The starting design is a 125-residue nanobody modelled against a (2Fe-2S) ferredoxin domain-containing protein from the Terrabacteria group. All structures and outcomes here come from computation and interface scoring, not from experiment.

Target: MDKLEVSICVGSSCHLKGSREVIEEAREQIDRLHLQDKIELKAAFCFGQCGHDGVTFKINDEIIPGITKEKVASLFEDTILPLVK

Starting nanobody: EVQLVESGGGLVEAGGSLRLSCVASGLTESIGSMAWFRQVPGQEREFVSHIYIMLGLTYYADSVKGRFTISRDNAKNAMYLQMNELKPDDTAVYYCAADTDKYRLLYGPENFDFWGQGTQVTVSS

Co-folded model of the target and the binder:
């Protein structure tokens, strides 16, 4: 009930392969950090953001573009963990 | 409105293989993801494998990674679990489950509204 909602954009075809890798890494971070009961991870077709570098996350109401596979761990450590109840 | 029927369970020697099937009927176009769980009596249901249908994304519990493969045949509304290199610890009742949220990416058992009745897998050594 008190889960933090984290959405990952899967809309743009030019980022589809990048979204798959980022989703996989996000799932691994959730497992590593034991966040299964604290996070709701969702796909979104959200934004019409056509950047070619990285994937857009929505964390609560904040839009965070430019997330690559390599940045997912730091996003969890620096941004997501502090928001988890 | 979604009904799930598992089949393919049975008795197999350690090191052997089985293929489980889960056939969905009813309002099957509403399904966003499907999963396999297993349960040993007296224990909570354990996640085994998950497939997110829109993107074809698969995920596996660490205990089965490399040995089990989830797949789906959209034309038959069927999901499969190929189980290789079976171990006595894989003995359980295996359940298929369906989540009708097309956007949820996680696989906690509370996310699944529709469940099959289960099929027994027994691995002897």
């Amino acid at each position: 009930m008190d889960k933090l909602e984290v959405s990952i954009c899967v809309g743009s075809s030019c980022h589809l392969k990048g979204s798959r890798e980022v989703i996989e890494e996000a799932r691994e971070q959730i497992d590593r950090l034991h966040l299964q009961d604290k996070i709701e991870l969702k796909a979104a077709f959200c934004f019409g953001q056509c950047g070619h570098d990285g994937v857009t996350f929505k964390i609560n109401d904040e839009i965070i573009p430019g997330i690559t596979k390599e940045k997912v761990a730091s996003l969890f450590e620096d941004t997501i963990l502090p928001l988890v109840k | 409105e979604v009904q799930l029927v598992e089949s393919g369970g049975g008795l197999v020697e350690a090191g052997g293989s089985l293929r489980l099937s889960c056939v969905a009927s009813g309002l099957t176009e509403s399904i966003g993801s499907m999963a396999w769980f297993r349960q040993v009596p007296g224990q909570e249901r354990e996640f085994v494998s998950h497939i997110y249908i829109m993107l074809g994304l698969t995920y596996y519990a660490d205990s089965v990674k490399g040995r089990f493969t989830i797949s789906r045949d959209n034309a038959k509304n069927a999901m499969y679990l190929q189980m290789n290199e079976l171990k006595p610890d894989d003995t359980a009742v295996y359940y298929c489950a369906a989540d009708t949220d097309k956007y949820r990416l996680l696989y906690g058992p509370e996310n699944f509204d529709f469940w099959g009745q289960g099929t027994q897998v027994t691995v002897s050594s």

Residues are numbered sequentially along each chain, without an antibody scheme. The nanobody sits across a helix and a neighbouring strand of the target. From CDR2, M54 and L55 cover the target's loop residues F45 and V10, while L57 and Y59 lie along its helix from R20 to D31. CDR3 follows the strand, with Y103 and L105 pairing their backbones with the target's A43 and L41. Nearby, the binder's D101, R104 and E110 form salt bridges to the target's K42, E40 and K3. This design is the first baseline, and each mutant is compared with the best design so far.

The first mutant, G108M in CDR3, is predicted to bind worse. The glycine has no lasting contact, whereas methionine reaches the target's Q36, but the binder's E110 loses its salt bridge to K3. The new contact may be too little to offset that disturbance.

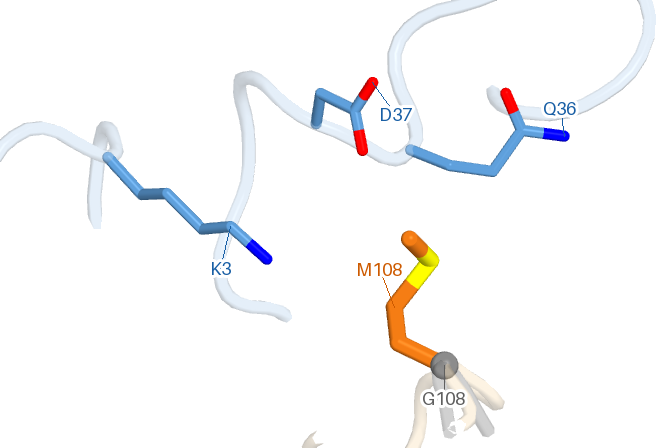
G108M near the target's K3, Q36 and D37, with the old side chain gray, the new one orange and target residues blue. Dashes in these pictures mark polar contacts in a single prediction; the discussion ignores those that don't recur across predictions.

With L105T in CDR3, predicted affinity is far lower. The leucine nestles among the target's I23, L41, K42 and A43, and its backbone hydrogen-bonds to R27 and L41. The mutant cannot be placed reliably. Shorter and more polar, threonine probably leaves this largely hydrophobic site underfilled.

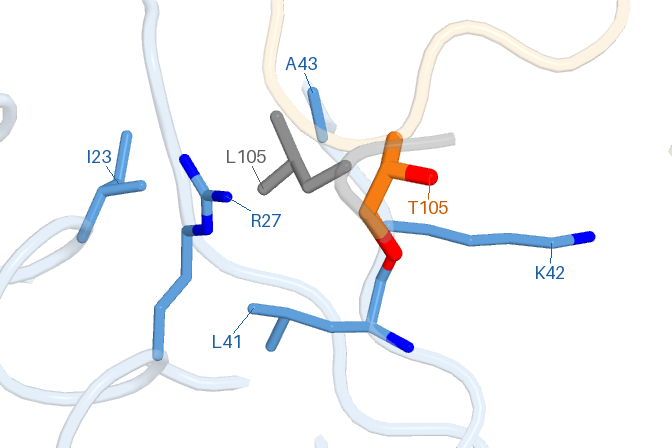
L105T among the target's I23, R27, L41, K42 and A43.

Pairing Y103V with G108M in CDR3 is predicted to boost binding, and both swaps enter the baseline. Valine keeps the tyrosine's backbone bond and contact with the target's A43 and also touches K42, while M108 again meets Q36. The binder's framework K65 gains a salt bridge to the target's E28, although the bridges to K42 and K3 and some packing against E40 disappear. Since G108M alone is unfavorable, the gain points to Y103V, perhaps because a compact, branched residue suits strand pairing.

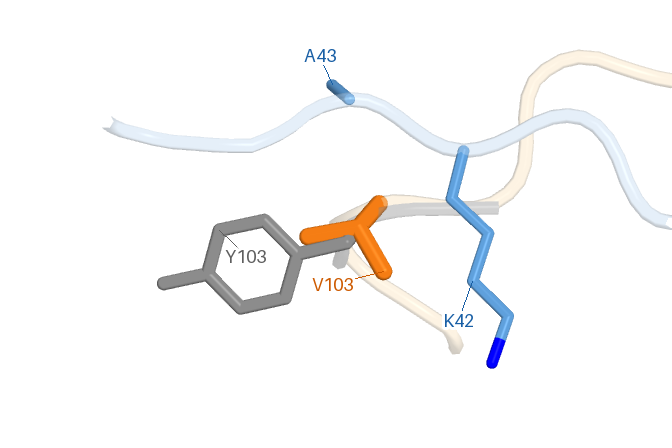
Y103V beside the target's K42 and A43.

Y52F in CDR2, with V103F and L105F in CDR3, is far inferior by the score. In the baseline, Y52 only grazes the target's A43, while V103 and L105 hold the strand. No dependable pose emerges for the mutant. Rings at 103 and 105 might crowd the backbone pairing, but the swaps cannot be judged separately.

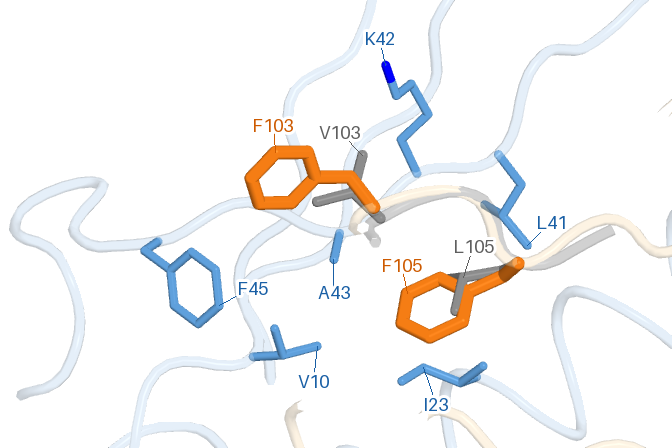
L105F and V103F with the target's V10, I23, L41, K42, A43 and F45.

The CDR3 swap L106G raises predicted affinity and is carried forward. Leucine rests against the target's R27, I30 and L41, whereas glycine just brushes L41. In exchange, the binder's Y52 settles against A43, Y59 hydrogen-bonds to the backbone of R27, and R104 regains its packing with E40. Removing the side chain, or freeing the backbone, may let both loops seat more closely.

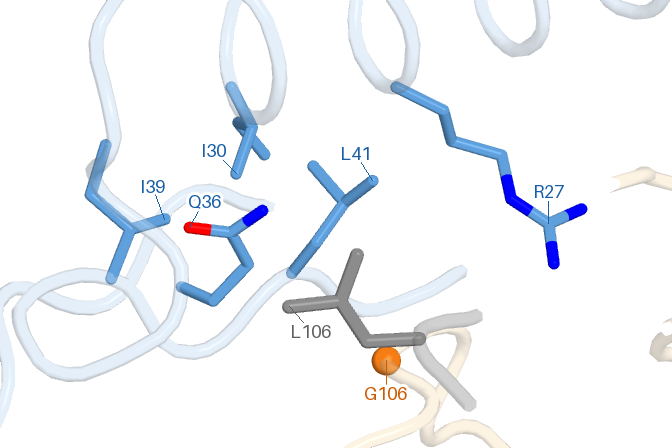
L106G near the target's R27, I30, Q36, I39 and L41.

A mutant combining L57N and T58D in CDR2 with V103Y in CDR3 is predicted to bind much worse. Its pose is too uncertain to read. The swaps put a polar amide where leucine covers the target's R20 and I23, add a charge where threonine skims R27, and undo the favorable valine beside K42 and A43. Any of these could contribute.

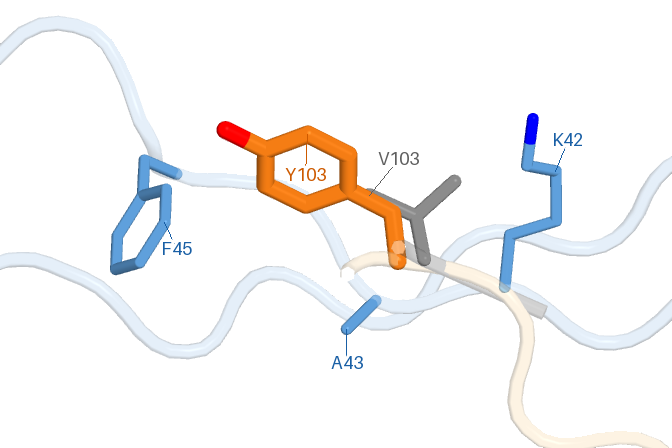
V103Y next to the target's K42, A43 and F45.

L55E in CDR2 is predicted to diminish binding sharply. Leucine touches the target's V10 and makes a backbone hydrogen bond to R20, but glutamate holds no stable contact. The binder's Y52 and L57 also let go of A43 and I23, Y59 shifts along the helix, and D62 comes close to the target's like-charged E28. A carboxylate seems poorly tolerated on this nonpolar patch, and the disruption spreads through CDR2.

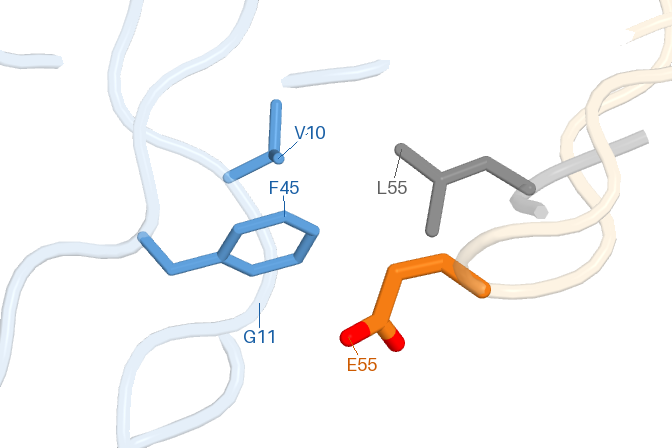
L55E by the target's V10, G11 and F45.

Predicted affinity falls steeply for Y59M in CDR2 together with R104K in CDR3, and the model finds no trustworthy placement. The tyrosine lies over the target's R27, E28 and D31 and hydrogen-bonds to D31 and the R27 backbone, a role that methionine, lacking ring and hydroxyl, is unlikely to fill. Lysine keeps the arginine's charge near the target's E40 but changes its shape, so it may share the blame.

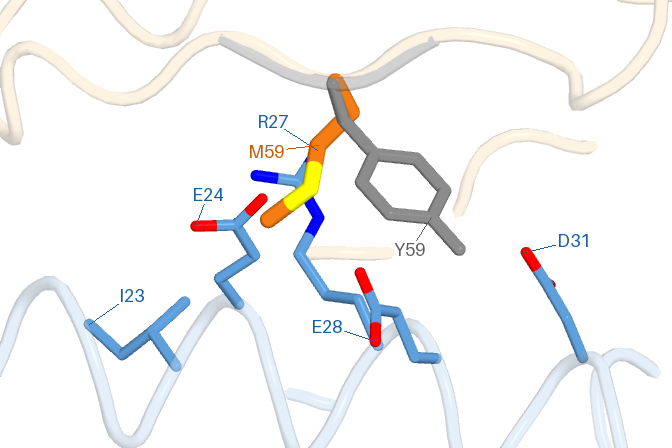
Y59M, laid onto the earlier design's pose, with the target's I23, E24, R27, E28 and D31.

G56N in CDR2 leaves predicted binding essentially unchanged. Glycine and asparagine both make only glancing contact with the target's R20, and the binder's Y107 loses a hydrogen bond to Q36 at no evident cost. The new side chain appears to have little to engage, and the baseline keeps glycine.

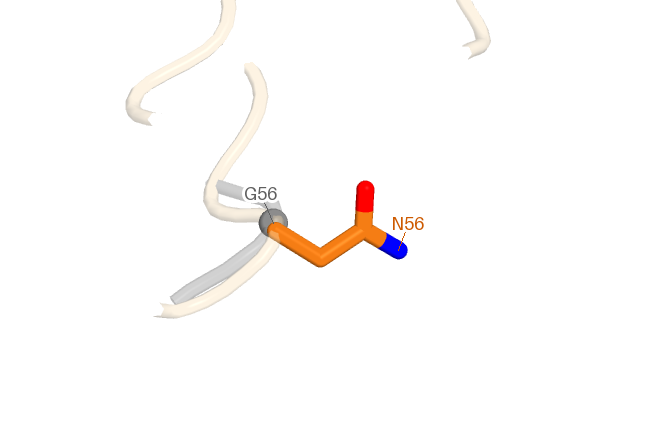
G56N, with no target residue close enough to be drawn.

The CDR3 mutant N111Y is level with the baseline by the score. Asparagine has no regular partner, while tyrosine hydrogen-bonds to the target's K3, and the binder's R104 forms a salt bridge with E40. These polar contacts may gain little over contact with water, and the swap is not kept on its own.

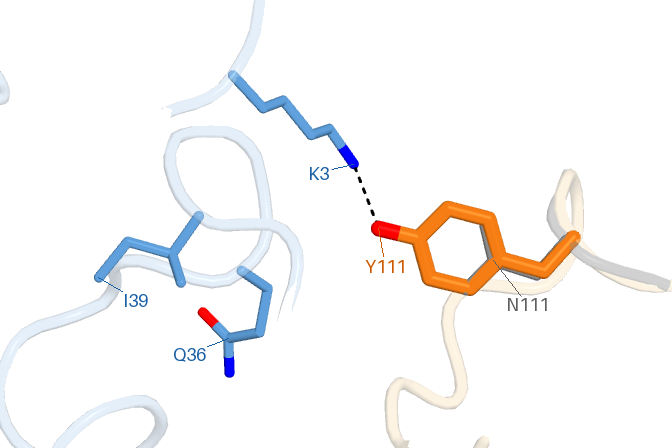
N111Y near the target's K3, Q36 and I39.

Together, G56I and Y59S in CDR2 and R104F in CDR3 are predicted to diminish binding greatly. No credible pose remains. Isoleucine adds bulk where glycine skirts the target's R20, serine is probably too short to reproduce the tyrosine's contacts with R27, E28 and D31, and phenylalanine removes a positive charge beside E40. Their individual costs are unknown.

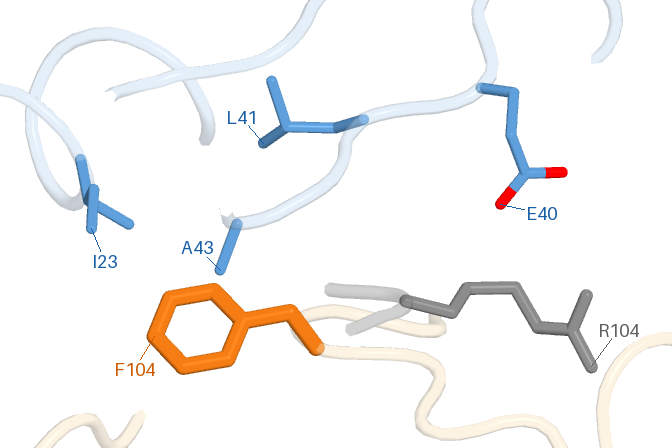
R104F, laid onto the earlier design's pose, with the target's I23, E40, L41 and A43.

The mutant with Y52W and L57F in CDR2 and N111Y in CDR3 is superior by the score and becomes the baseline. Tryptophan keeps the contact with the target's A43 and extends to V10. Phenylalanine keeps R20 and I23 and adds L16 and S19. The binder's G56 gains a backbone hydrogen bond to R20, while Y111 and R104 again engage K3 and E40. Because N111Y alone is neutral, fuller coverage by the larger CDR2 side chains is the likely explanation, though neither swap is isolated.

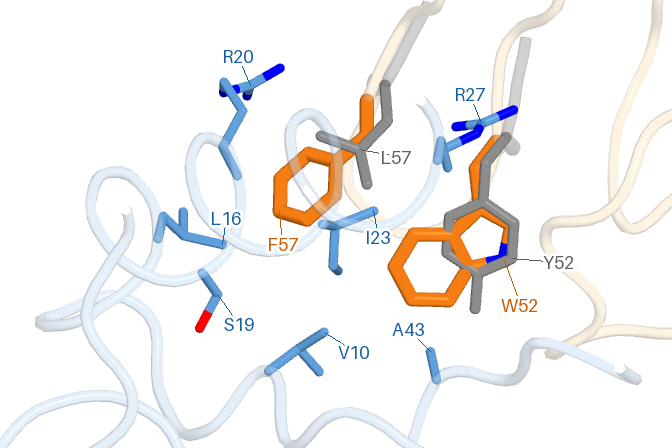
L57F and Y52W against the target's V10, L16, S19, R20, I23, R27 and A43.

F57W in CDR2 with L105N in CDR3 is predicted to bind far worse. The mutant has no convincing placement. Tryptophan may be too large for the phenylalanine's site between the target's L16 and I23. Asparagine brings polarity to the leucine's site by I23, L41 and A43, which recalls L105T and could be enough to explain the loss.

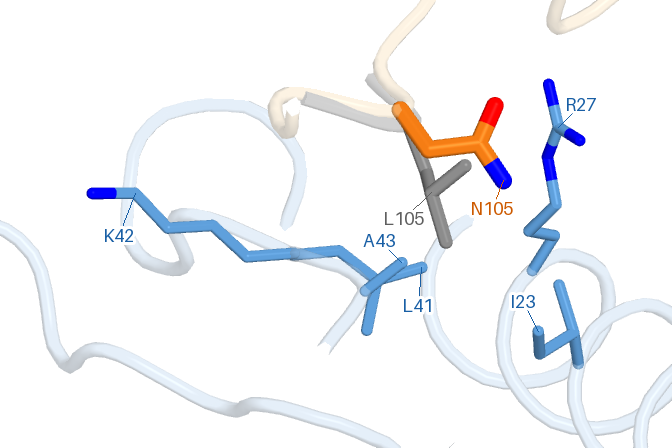
L105N, laid onto the earlier design's pose, among the target's I23, R27, L41, K42 and A43.

For G56A and Y59Q in CDR2 plus Y107K in CDR3, predicted affinity is much lower. Alanine loses the glycine's backbone bond to the target's R20. Glutamine stays against E24 and R27 but trades the tyrosine's hydrogen bonds to R27 and D31 for one to the R20 backbone. Lysine replaces hydrogen bonds to D31 and Q36 with a salt bridge to D31, yet sits against the positive R27. The binder's W52 and M54 also leave the target's V10, A43 and F45, suggesting that CDR2 has slipped.

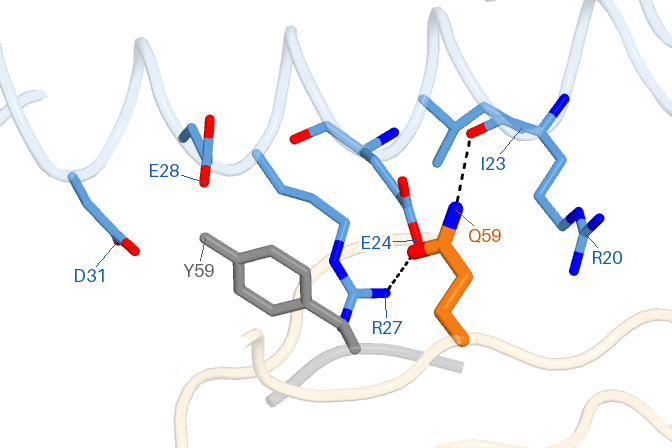
Y59Q along the target's R20, I23, E24, R27, E28 and D31.

Combining F57L and Y59D in CDR2 with R104Y in CDR3 is far inferior by the score, and the pose is unresolved. Leucine shrinks the side chain covering the target's L16 to I23, and tyrosine cannot replace the arginine's salt bridge to E40. Aspartate puts a negative charge where Y59 meets the acidic E24, E28 and D31, so repulsion plausibly adds to the loss.

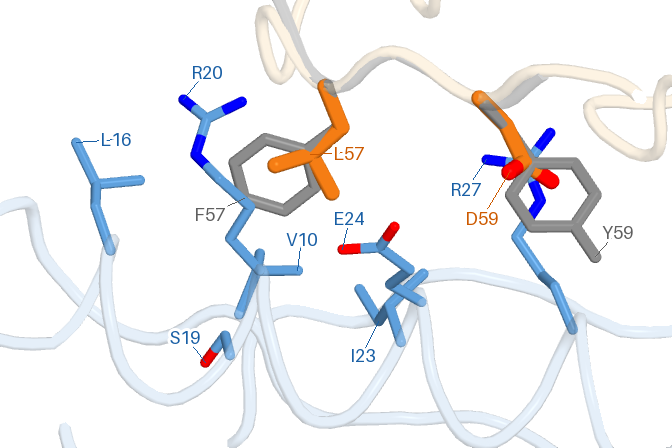
Y59D and F57L, laid onto the earlier design's pose, with the target's V10, L16, S19, R20, I23, E24 and R27.

The CDR3 swaps V103T and R104I lower predicted affinity by a wide margin. Threonine preserves the backbone bond to the target's A43 but loses valine's packing there. Isoleucine gives up the salt bridge to E40 and only skims the strand. The binder's E110 regains its bridge to K3, while Y107 loses its bond to Q36. The side chains on the strand seem to matter even when backbone pairing survives.

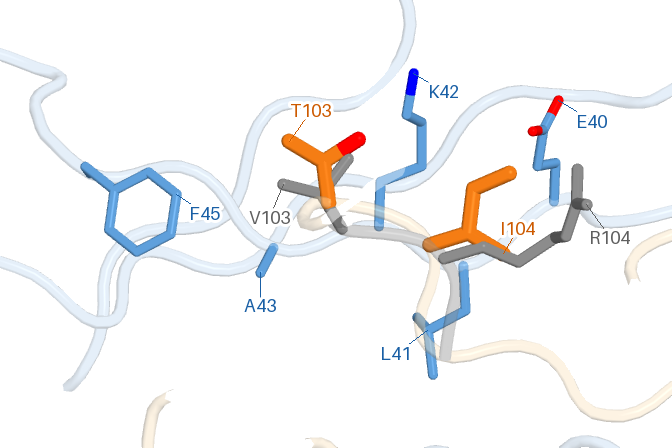
V103T and R104I along the target's E40, L41, K42, A43 and F45.

F57L in CDR2, with V103T and M108R in CDR3, is predicted to bind worse. Leucine retains the target's R20 and I23 but releases L16 and S19, and the binder's G56 loses its bond to R20. Threonine keeps the backbone pairing while exchanging packing against A43 for a hydrogen bond to K42. Arginine stays against Q36 and adds a salt bridge to D37, and the binder's D101 bridges to K42. The added polar contacts apparently do not repay the lost packing.

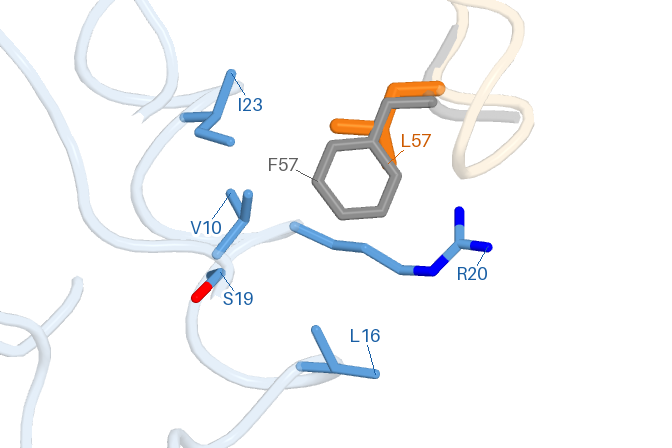
F57L beside the target's V10, L16, S19, R20 and I23.

The best design overall carries Y52W, L57F, Y103V, L106G, G108M and N111Y. It is predicted to bind far better than the start, and its interface is modelled with confidence.

Final nanobody: EVQLVESGGGLVEAGGSLRLSCVASGLTESIGSMAWFRQVPGQEREFVSHIWIMLGFTYYADSVKGRFTISRDNAKNAMYLQMNELKPDDTAVYYCAADTDKVRLGYMPEYFDFWGQGTQVTVSS

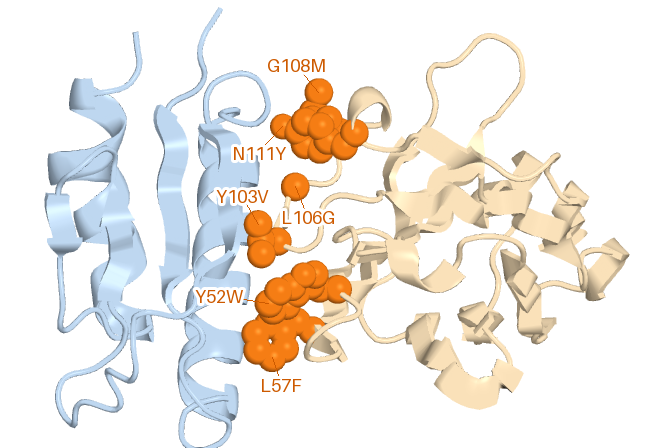
The whole final complex, with the target pale blue, the binder pale orange and side chains that differ from the start as orange spheres.

On the target's strand, the predictions favor backbone pairing with L41 and A43, supported by leucine at binder position 105 and a compact, nonpolar valine at 103. They favor glycine over leucine at 106, and keep arginine at 104 opposite the target's E40, although its replacements were tested only alongside other swaps.

Over the target's V10, F45 and helix from L16 to I23, the predictions favor hydrophobic cover from the binder's W52, M54, L55 and F57. Further along, the best design retains tyrosines at 59 and 107, which hydrogen-bond to the target's D31. Every mutant lacking Y59 fares much worse by the score, though each has other changes too.

The clearest things to avoid are a small polar residue at binder position 105 and a negative charge at 55. New polar contacts to the target's K3, D37 or K42 show no clear benefit, and the predictions favor preserving the nonpolar packing and strand pairing over adding them.